Target, a thioesterase superfamily protein from Novosphingobium: MTFRTTGQIRSAHIDDTGIVFYPRYFEMLNAAVEDWFARGLGASFNSMHLDRGIGVPTVQLSAELEAPSTLGEELTILLTPGRIGRSSCCYDAVFTARGLVRLRATGTLVCMNLETRKSEPWPEDIRERMTQYLVPIV

Starting nanobody, numbered sequentially rather than by an antibody scheme: QVQLQESGGGLVQAGGSLRLSCAASGSHLSDYVSGWYRQAPGKEREFVAAILDEDVTEYADSVKGRFTISRDNAKNTVYLQMNSLKPEDTAVYYCAVSNLYRPGGDYWGQGTQVTVSS

Predicted complex (target, then binder):
């Protein structure tokens, strides 16, 4: 199961050639992960920080730009969680627009205690909701 | 290797309807985002419609409300229902797919002619 959200390309996202400056995809990806937590998992980053003392940093990220994107396009962003560890979650991400894949990414998130700055297990309610996004094993 | 075969084009009067089909072989379309594109003589190819899954579709402004993209996974086929056709819709229509999970997976059909007479 994938989580779907959108990202709009704004003038601040483009370089002087009229295409999206590639670091802006990482900003959109971070926003998509926050959206996944808030809307998909029911646990916004703000609530996790303030109510649970937990951060969700990205500890590994790679991406490949497959086609440029331009002003006026809206990106559909697909997050597909992969392996869910005790304190980590890997995911794949795909950005599409106008019937084409524009960027592929993989990332690893960690559940971090904000006071100790050490990893800790995902809260059980969050882990349970994350597992609803796993691709079935055949 | 995915192969795409478009069909359903032809000559139709303005206000008429056509249904284009794009049959895929060599892979399952559920792994792809699928789209329709068109190119009129002397113009650049332009986007018409795309489908990611049954609930996620995208349309060019010029065709919204008139065209409907759909997919039949059992037939491994993408459709474009074109209603209220206008002479401006005259073009060669191309089907294309882009792999969601593996890089380098973009495939295009050879195109089908749609001609809308006034």
């Amino acid at each position: 199961m994938t989580f779907r959200t959108t990202g709009q390309i704004r003038s601040a996202h483009i370089d002087d050639t009229g295409i999206v400056f590639y670091p802006r995809y990482f900003e959109m990806l971070n926003a998509a992960v926050e959206d996944w937590f808030a809307r998909g998992l029911g646990a916004s980053f703000n609530s996790m920080h303030l109510d649970r003392g937990i951060g969700v940093p990205t500890v590994q990220l790679s991406a490949e730009l497959e086609a440029p994107s331009t002003l006026g396009e809206e990106l559909t962003i697909l997050l597909t969680p992969g392996r869910i560890g005790r304190s980590s979650c890997c995911y794949d991400a795909v950005f599409t627009a106008r019937g084409l894949v524009r960027l592929r990414a993989t990332g690893t998130l960690v559940c971090m205690n904000l006071e100790t700055r050490k990893s800790e297990p995902w809260p059980e309610d969050i882990r349970e909701r994350m597992t609803q996004y796993l691709v079935p094993i055949v | 290797q995915v192969q795409l075969q478009e069909s359903g084009g032809g000559l139709v009067q303005a206000g008429g309807s056509l249904r284009l089909s794009c049959a895929a072989s060599g892979s399952h379309l559920s792994d792809y985002v699928s789209g329709w594109y068109r190119q009129a003589p002397g113009k650049e190819r332009e986007f018409v419609a795309a489908i990611l899954d049954e609930d996620v579709t995208e349309y060019a402004d010029s065709v919204k409300g008139r065209f409907t993209i759909s997919r039949d996974n059992a037939k491994n086929t993408v459709y474009l229902q074109m209603n209220s056709l206008k002479p401006e819709d005259t073009a060669v229509y191309y089907c294309a797919v882009s792999n969601l999970y593996r890089p380098g997976g973009d495939y295009w059909g050879q195109g089908t002619q749609v001609t809308v007479s006034s």

The site spans several target strands and a loop carrying Arg98 and Gly99. Binder Val33, Tyr37, Phe47 and Glu58 meet that loop, while Leu52 and Val56 in CDR2 rest on target Leu78 and Arg4. CDR3 hydrogen-bonds to target Val101 and Arg104. All structures and outcomes here are computed predictions, untested by experiment.

Honestly, Ala50Leu + Leu100Val + Pro103Phe looks like a large step backward in predicted binding. No reliable pose emerges. Binder Ala50 in CDR2 originally grazes the target loop, while Leu100 and Pro103 in CDR3 meet target Arg104. Added bulk or a more flexible CDR3 could be responsible.

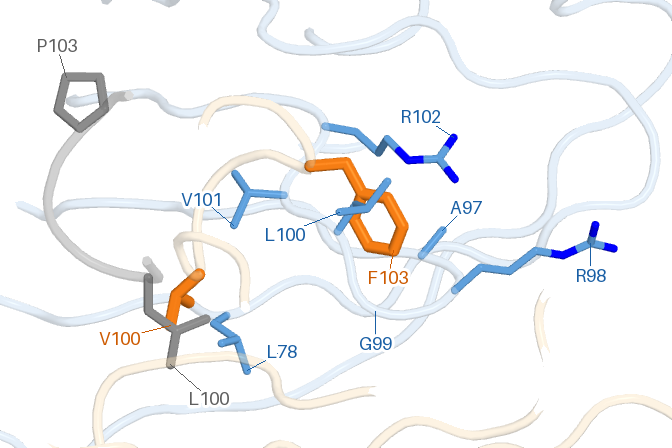
Leu100Val + Pro103Phe overlaid on the earlier pose near target Leu78 and Val101, with old side chains gray, new ones orange and target residues blue. Dashes in these pictures mark polar contacts in a single prediction; only those that persist from model to model count as bonds in the text.

The likely effect of Ala50Leu + Pro103Ala is that binding gets much weaker. Again the binder has no settled placement. Both variants so far enlarge Ala50 and remove the proline that lies against target Arg104, so crowding and lost rigidity remain inseparable.

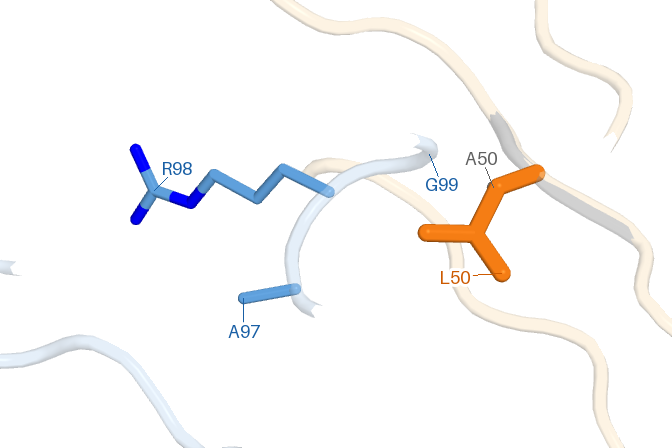
Ala50Leu overlaid on the earlier pose near target Arg98 and Gly99.

Binder with Val33Asn + Leu100Ile: a far weaker predicted hit than the starting design. The pose becomes uncertain. Asparagine puts a polar group where CDR1 covers target Gly99, and isoleucine branches close to a backbone that bonds to target Arg104. Either might disturb the fit.

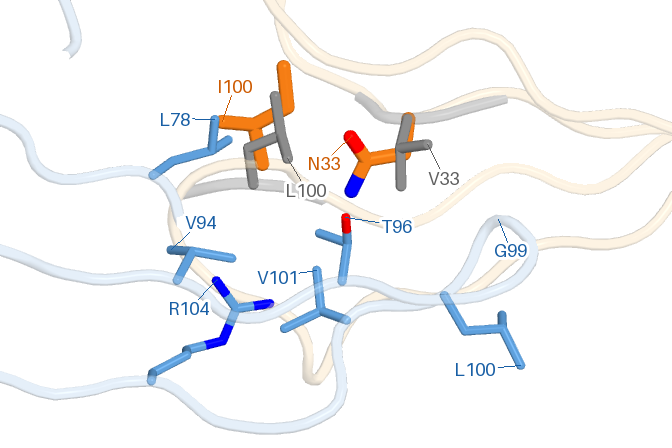
Val33Asn + Leu100Ile overlaid on the earlier pose near target Gly99 and Arg104.

The Val33Ala + Asp53Glu variant's predicted binding outperforms the starting design, making it the best design so far. Alanine still covers target Gly99, and Glu53 in CDR2, like the aspartate, only brushes target Arg4. Binder Ala50 and Leu52 gain packing on target Arg98 and Thr76, respectively, suggesting a subtle reseating.

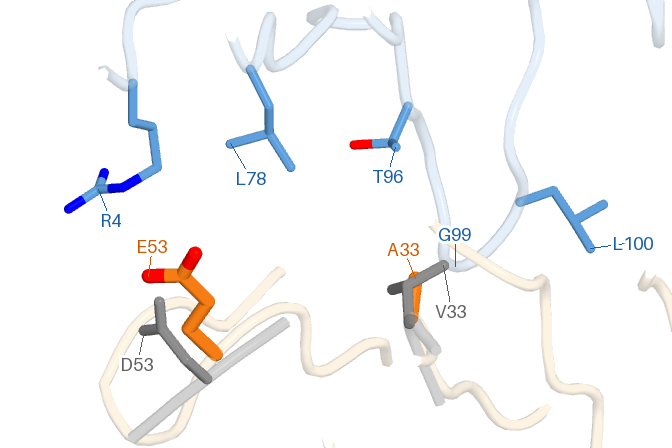
Val33Ala + Asp53Glu near target Gly99 and Arg4.

Logged Val56Ile + Leu100Arg + Asp106Asn. Predicted affinity: sharply worsened. No dependable complex forms. In the best design so far, binder Val56 lies on target Arg4, Leu100 packs on target Leu78, and Asp106 in CDR3 skims target Leu100. An arginine between target Leu78 and Arg104 plausibly suits neither.

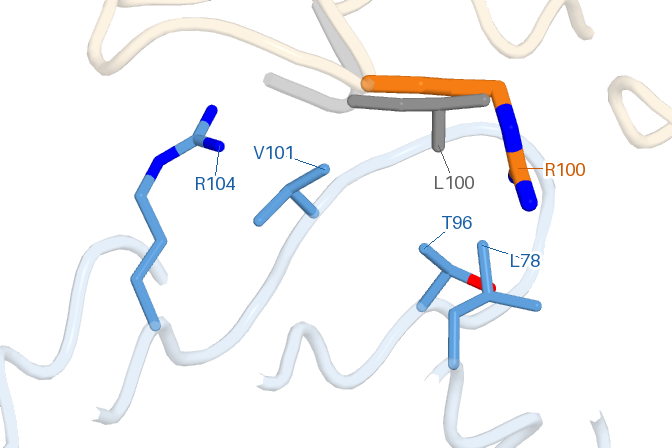
Leu100Arg overlaid on the earlier pose near target Leu78 and Arg104.

Honestly, Ser34His + Leu100Phe + Arg102Ile looks like a step backward in modelled binding. Phenylalanine extends the packing from target Leu78 to Val94 and Thr96. Binder positions 100 and 102 keep their backbone bonds to target Arg104, and Gly104 gains one to target Glu66. His34 in CDR1, like serine, hardly reaches target Gly99. These contacts do not explain the decline.

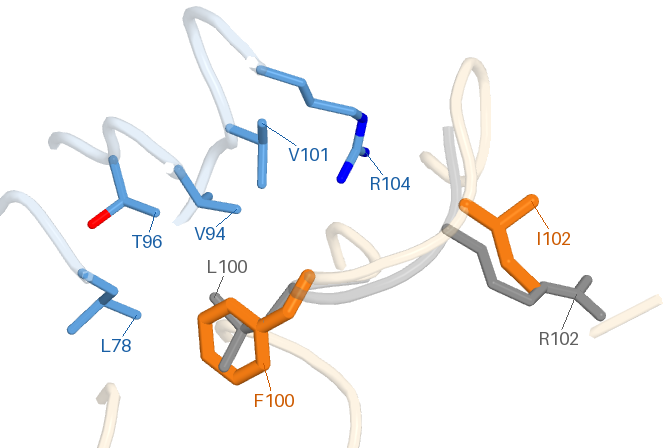
Leu100Phe + Arg102Ile near target Leu78, Val94, Thr96 and Arg104.

The likely effect of Ser34Ala + Ser98Gln + Asp106Leu is that binding gets stronger, and all three carry forward. Gln98 in CDR3 keeps serine's bond to the backbone of target Val101 and packs on that residue instead of target Leu100. Leu106 only skims target Leu100, but may be a better neighbor for it than a charge. Ala34 loses its faint contact. Elsewhere, binder Glu53 bonds to target Thr2, while Ala33, Ala50 and Pro103 lose packing.

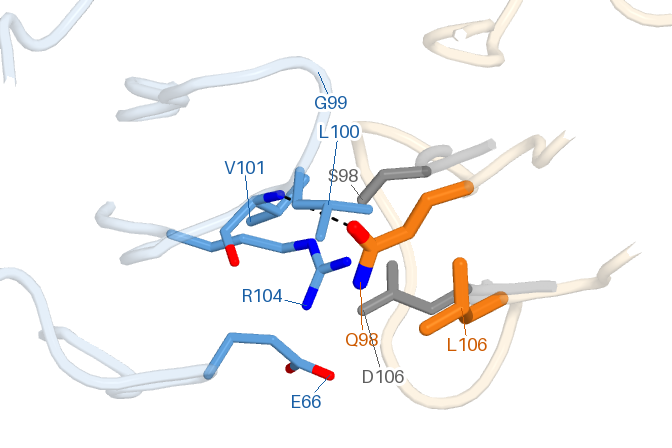
Ser98Gln + Asp106Leu near target Leu100 and Val101.

Binder with Ala33Val + Asp55Gly: a stronger predicted hit, and now the best design so far. Valine restores packing on target Gly99, where alanine had drifted away. Position 55 makes no lasting contact either way, though glycine may let CDR2 relax. Binder Glu53 trades target Thr2 for a salt bridge with Arg4, and Leu52 leaves target Thr76.

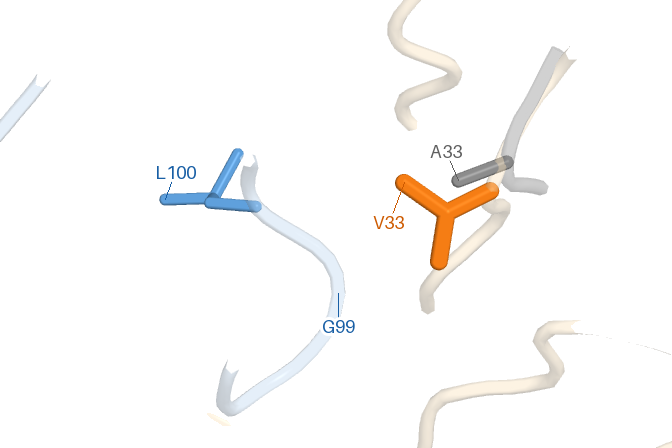
Ala33Val near target Gly99 and Leu100.

The Glu58Asp + Asn99Phe + Tyr101Leu variant's predicted binding falls far below the best design so far. Binder Asp58 in CDR2, probably too short, loses glutamate's packing and backbone-directed bond at target Arg98. In CDR3, Leu101 gives up tyrosine's packing on target Val94 for glancing contacts, while Phe99 retains the backbone bond to target Arg104.

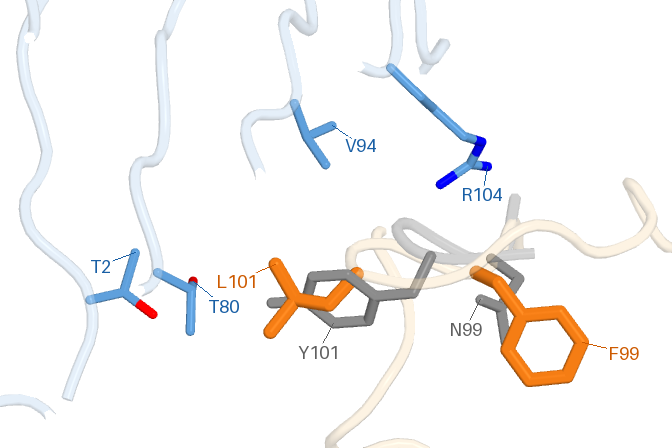
Tyr101Leu + Asn99Phe near target Val94 and Arg104.

Logged Val56Asp + Arg102Asp. Predicted affinity: greatly worsened. The pose is unresolved. Binder Val56 and Arg102 previously meet target Arg4 and Arg104, so acids might seem complementary. But those contacts rely on packing and backbone bonding, which an added charge need not help.

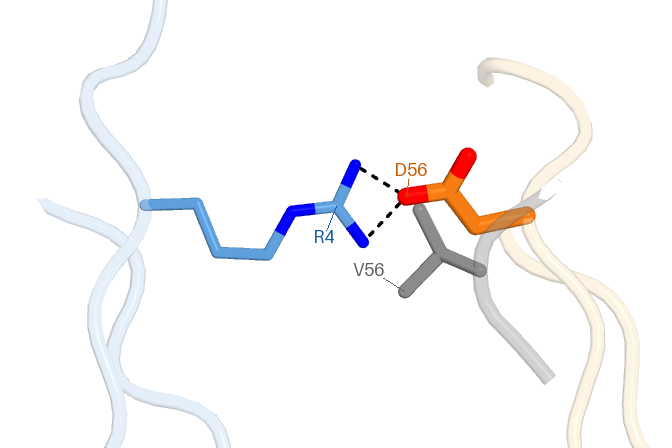
Val56Asp near target Arg4.

Honestly, Ala34Ser + Gln98Ser looks like a step backward for predicted binding. Position 34 goes from grazing target Gly99 to no steady contact. Binder Ser98 packs on target Val101 without glutamine's hydrogen bond, and Tyr101 slips off target Val94. This reversal supports the Ala34 and Gln98 pair without separating them.

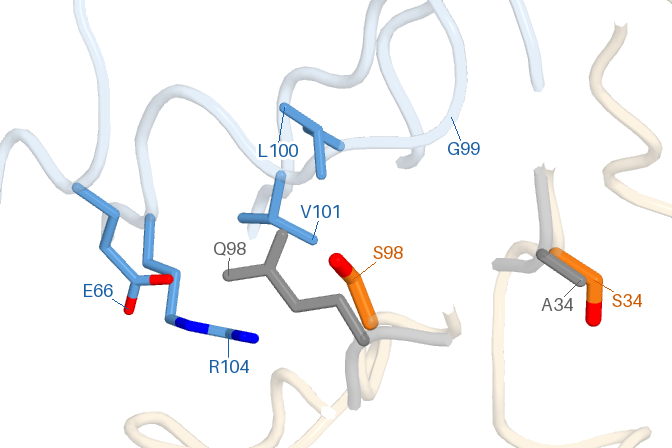
Gln98Ser + Ala34Ser near target Gly99 and Val101.

The likely effect of Val56Glu + Gln98Glu is that binding gets far weaker. No credible placement remains. Glutamate lacks glutamine's amide hydrogens, so it probably cannot keep the bond to target Val101. The other acid replaces valine's nonpolar contact with target Arg4.

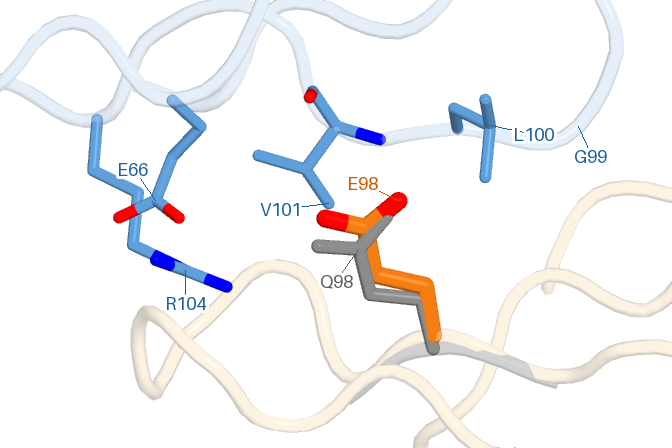
Gln98Glu overlaid on the earlier pose near target Val101.

Binder with Leu52Tyr + Gln98Ile: a much weaker predicted hit than the best design so far. The docking is uncertain. Tyrosine may be too large for leucine's place on target Leu78, and isoleucine's side chain cannot hydrogen-bond to target Val101.

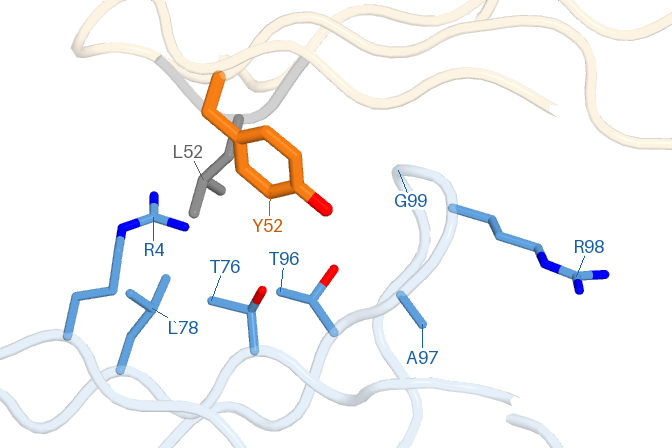
Leu52Tyr near target Leu78 and Thr76.

The Leu52Ala + Leu106Phe variant's predicted binding badly underperforms the best design so far. It finds no stable pose. The two binder leucines otherwise pack on target Leu78 and Leu100, respectively. Alanine may leave a gap at the first, and phenylalanine may crowd the second.

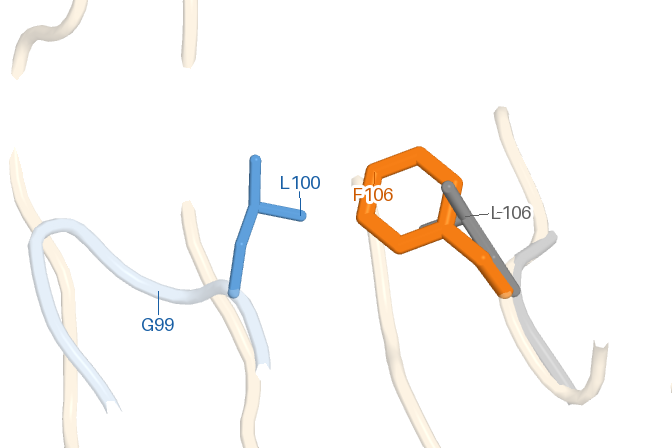
Leu106Phe overlaid on the earlier pose near target Leu100.

Logged Pro103Arg + Leu106Gly. Predicted affinity: worsened. Binder Arg103 packs and forms a salt bridge with target Glu64, which proline only grazes. However, Gly106 abandons target Leu100, and binder Tyr101 loses target Val94. Lost packing or a floppier CDR3 may outweigh the new charge pair.

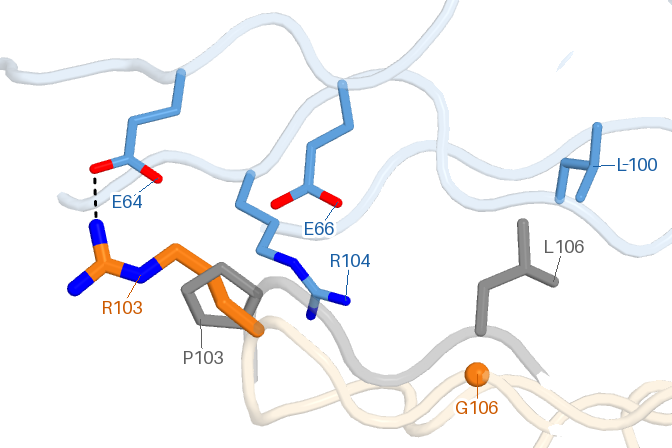
Pro103Arg + Leu106Gly near target Glu64 and Leu100.

Honestly, Val56Ala + Leu100Asp looks like a major step backward in predicted binding. The complex is poorly defined. Alanine offers less surface to target Arg4, and aspartate puts a charge where leucine lies against hydrophobic target Leu78. Both could cost packing.

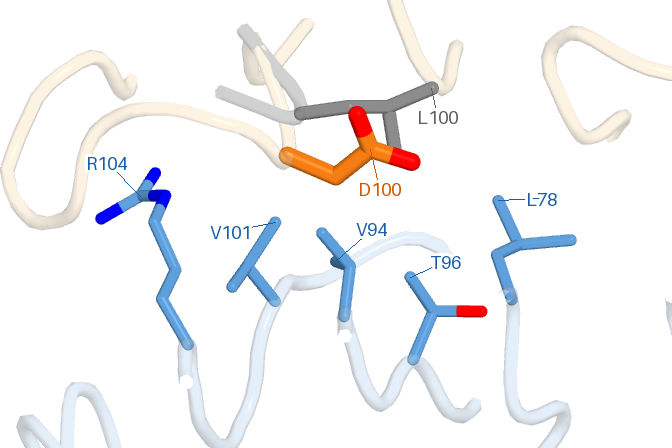
Leu100Asp overlaid on the earlier pose near target Leu78 and Arg104.

The likely effect of Gln98Arg + Leu100Phe is that binding gets much weaker. No trustworthy pose survives to show the former contacts with target Val101, Leu78 and Arg104. Binder Phe100 allowed a pose in an earlier background, so suspicion leans toward the long, charged arginine, without proof.

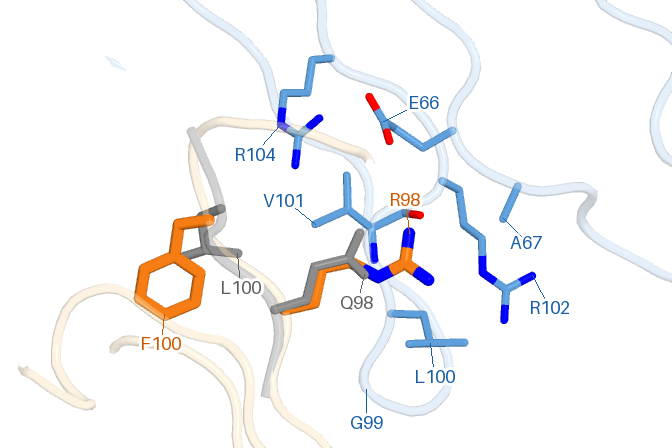
Gln98Arg + Leu100Phe overlaid on the earlier pose near target Val101, Leu78 and Arg104.

The best design overall is the Ala33Val + Asp55Gly variant, which differs from the start by Ser34Ala + Asp53Glu + Asp55Gly + Ser98Gln + Asp106Leu. Its interface is confidently modelled and its predicted binding is far better.

Final sequence: QVQLQESGGGLVQAGGSLRLSCAASGSHLSDYVAGWYRQAPGKEREFVAAILEEGVTEYADSVKGRFTISRDNAKNTVYLQMNSLKPEDTAVYYCAVQNLYRPGGLYWGQGTQVTVSS

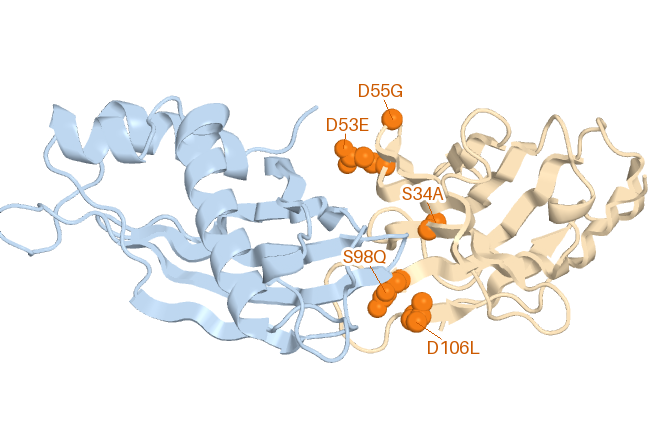
The final complex, with the target pale blue, the binder pale orange and side chains that differ from the start as orange spheres.

The predictions favor a binder that grips the target's Arg98–Gly99 loop with compact Val33 and Ala50, aromatic Phe47, and hydrogen bonds from Tyr37 and a full-length Glu58. At target Arg4, they favor an acid at binder position 53 and valine at 56. In CDR3, they favor glutamine at 98 for target Val101, with the backbone of 99, 100 and 102 bonding to target Arg104. The nonpolar surface suits binder leucines at 52 and 100 on target Leu78, leucine at 106 on target Leu100, and tyrosine at 101 on target Val94.

The predictions disfavor charges at binder positions 56, 98 and 100, added bulk at 50, resizing 52 or 56, and replacing Pro103. Since changes always come in groups, these preferences are inferences. Extra contacts alone do not ensure better predicted binding.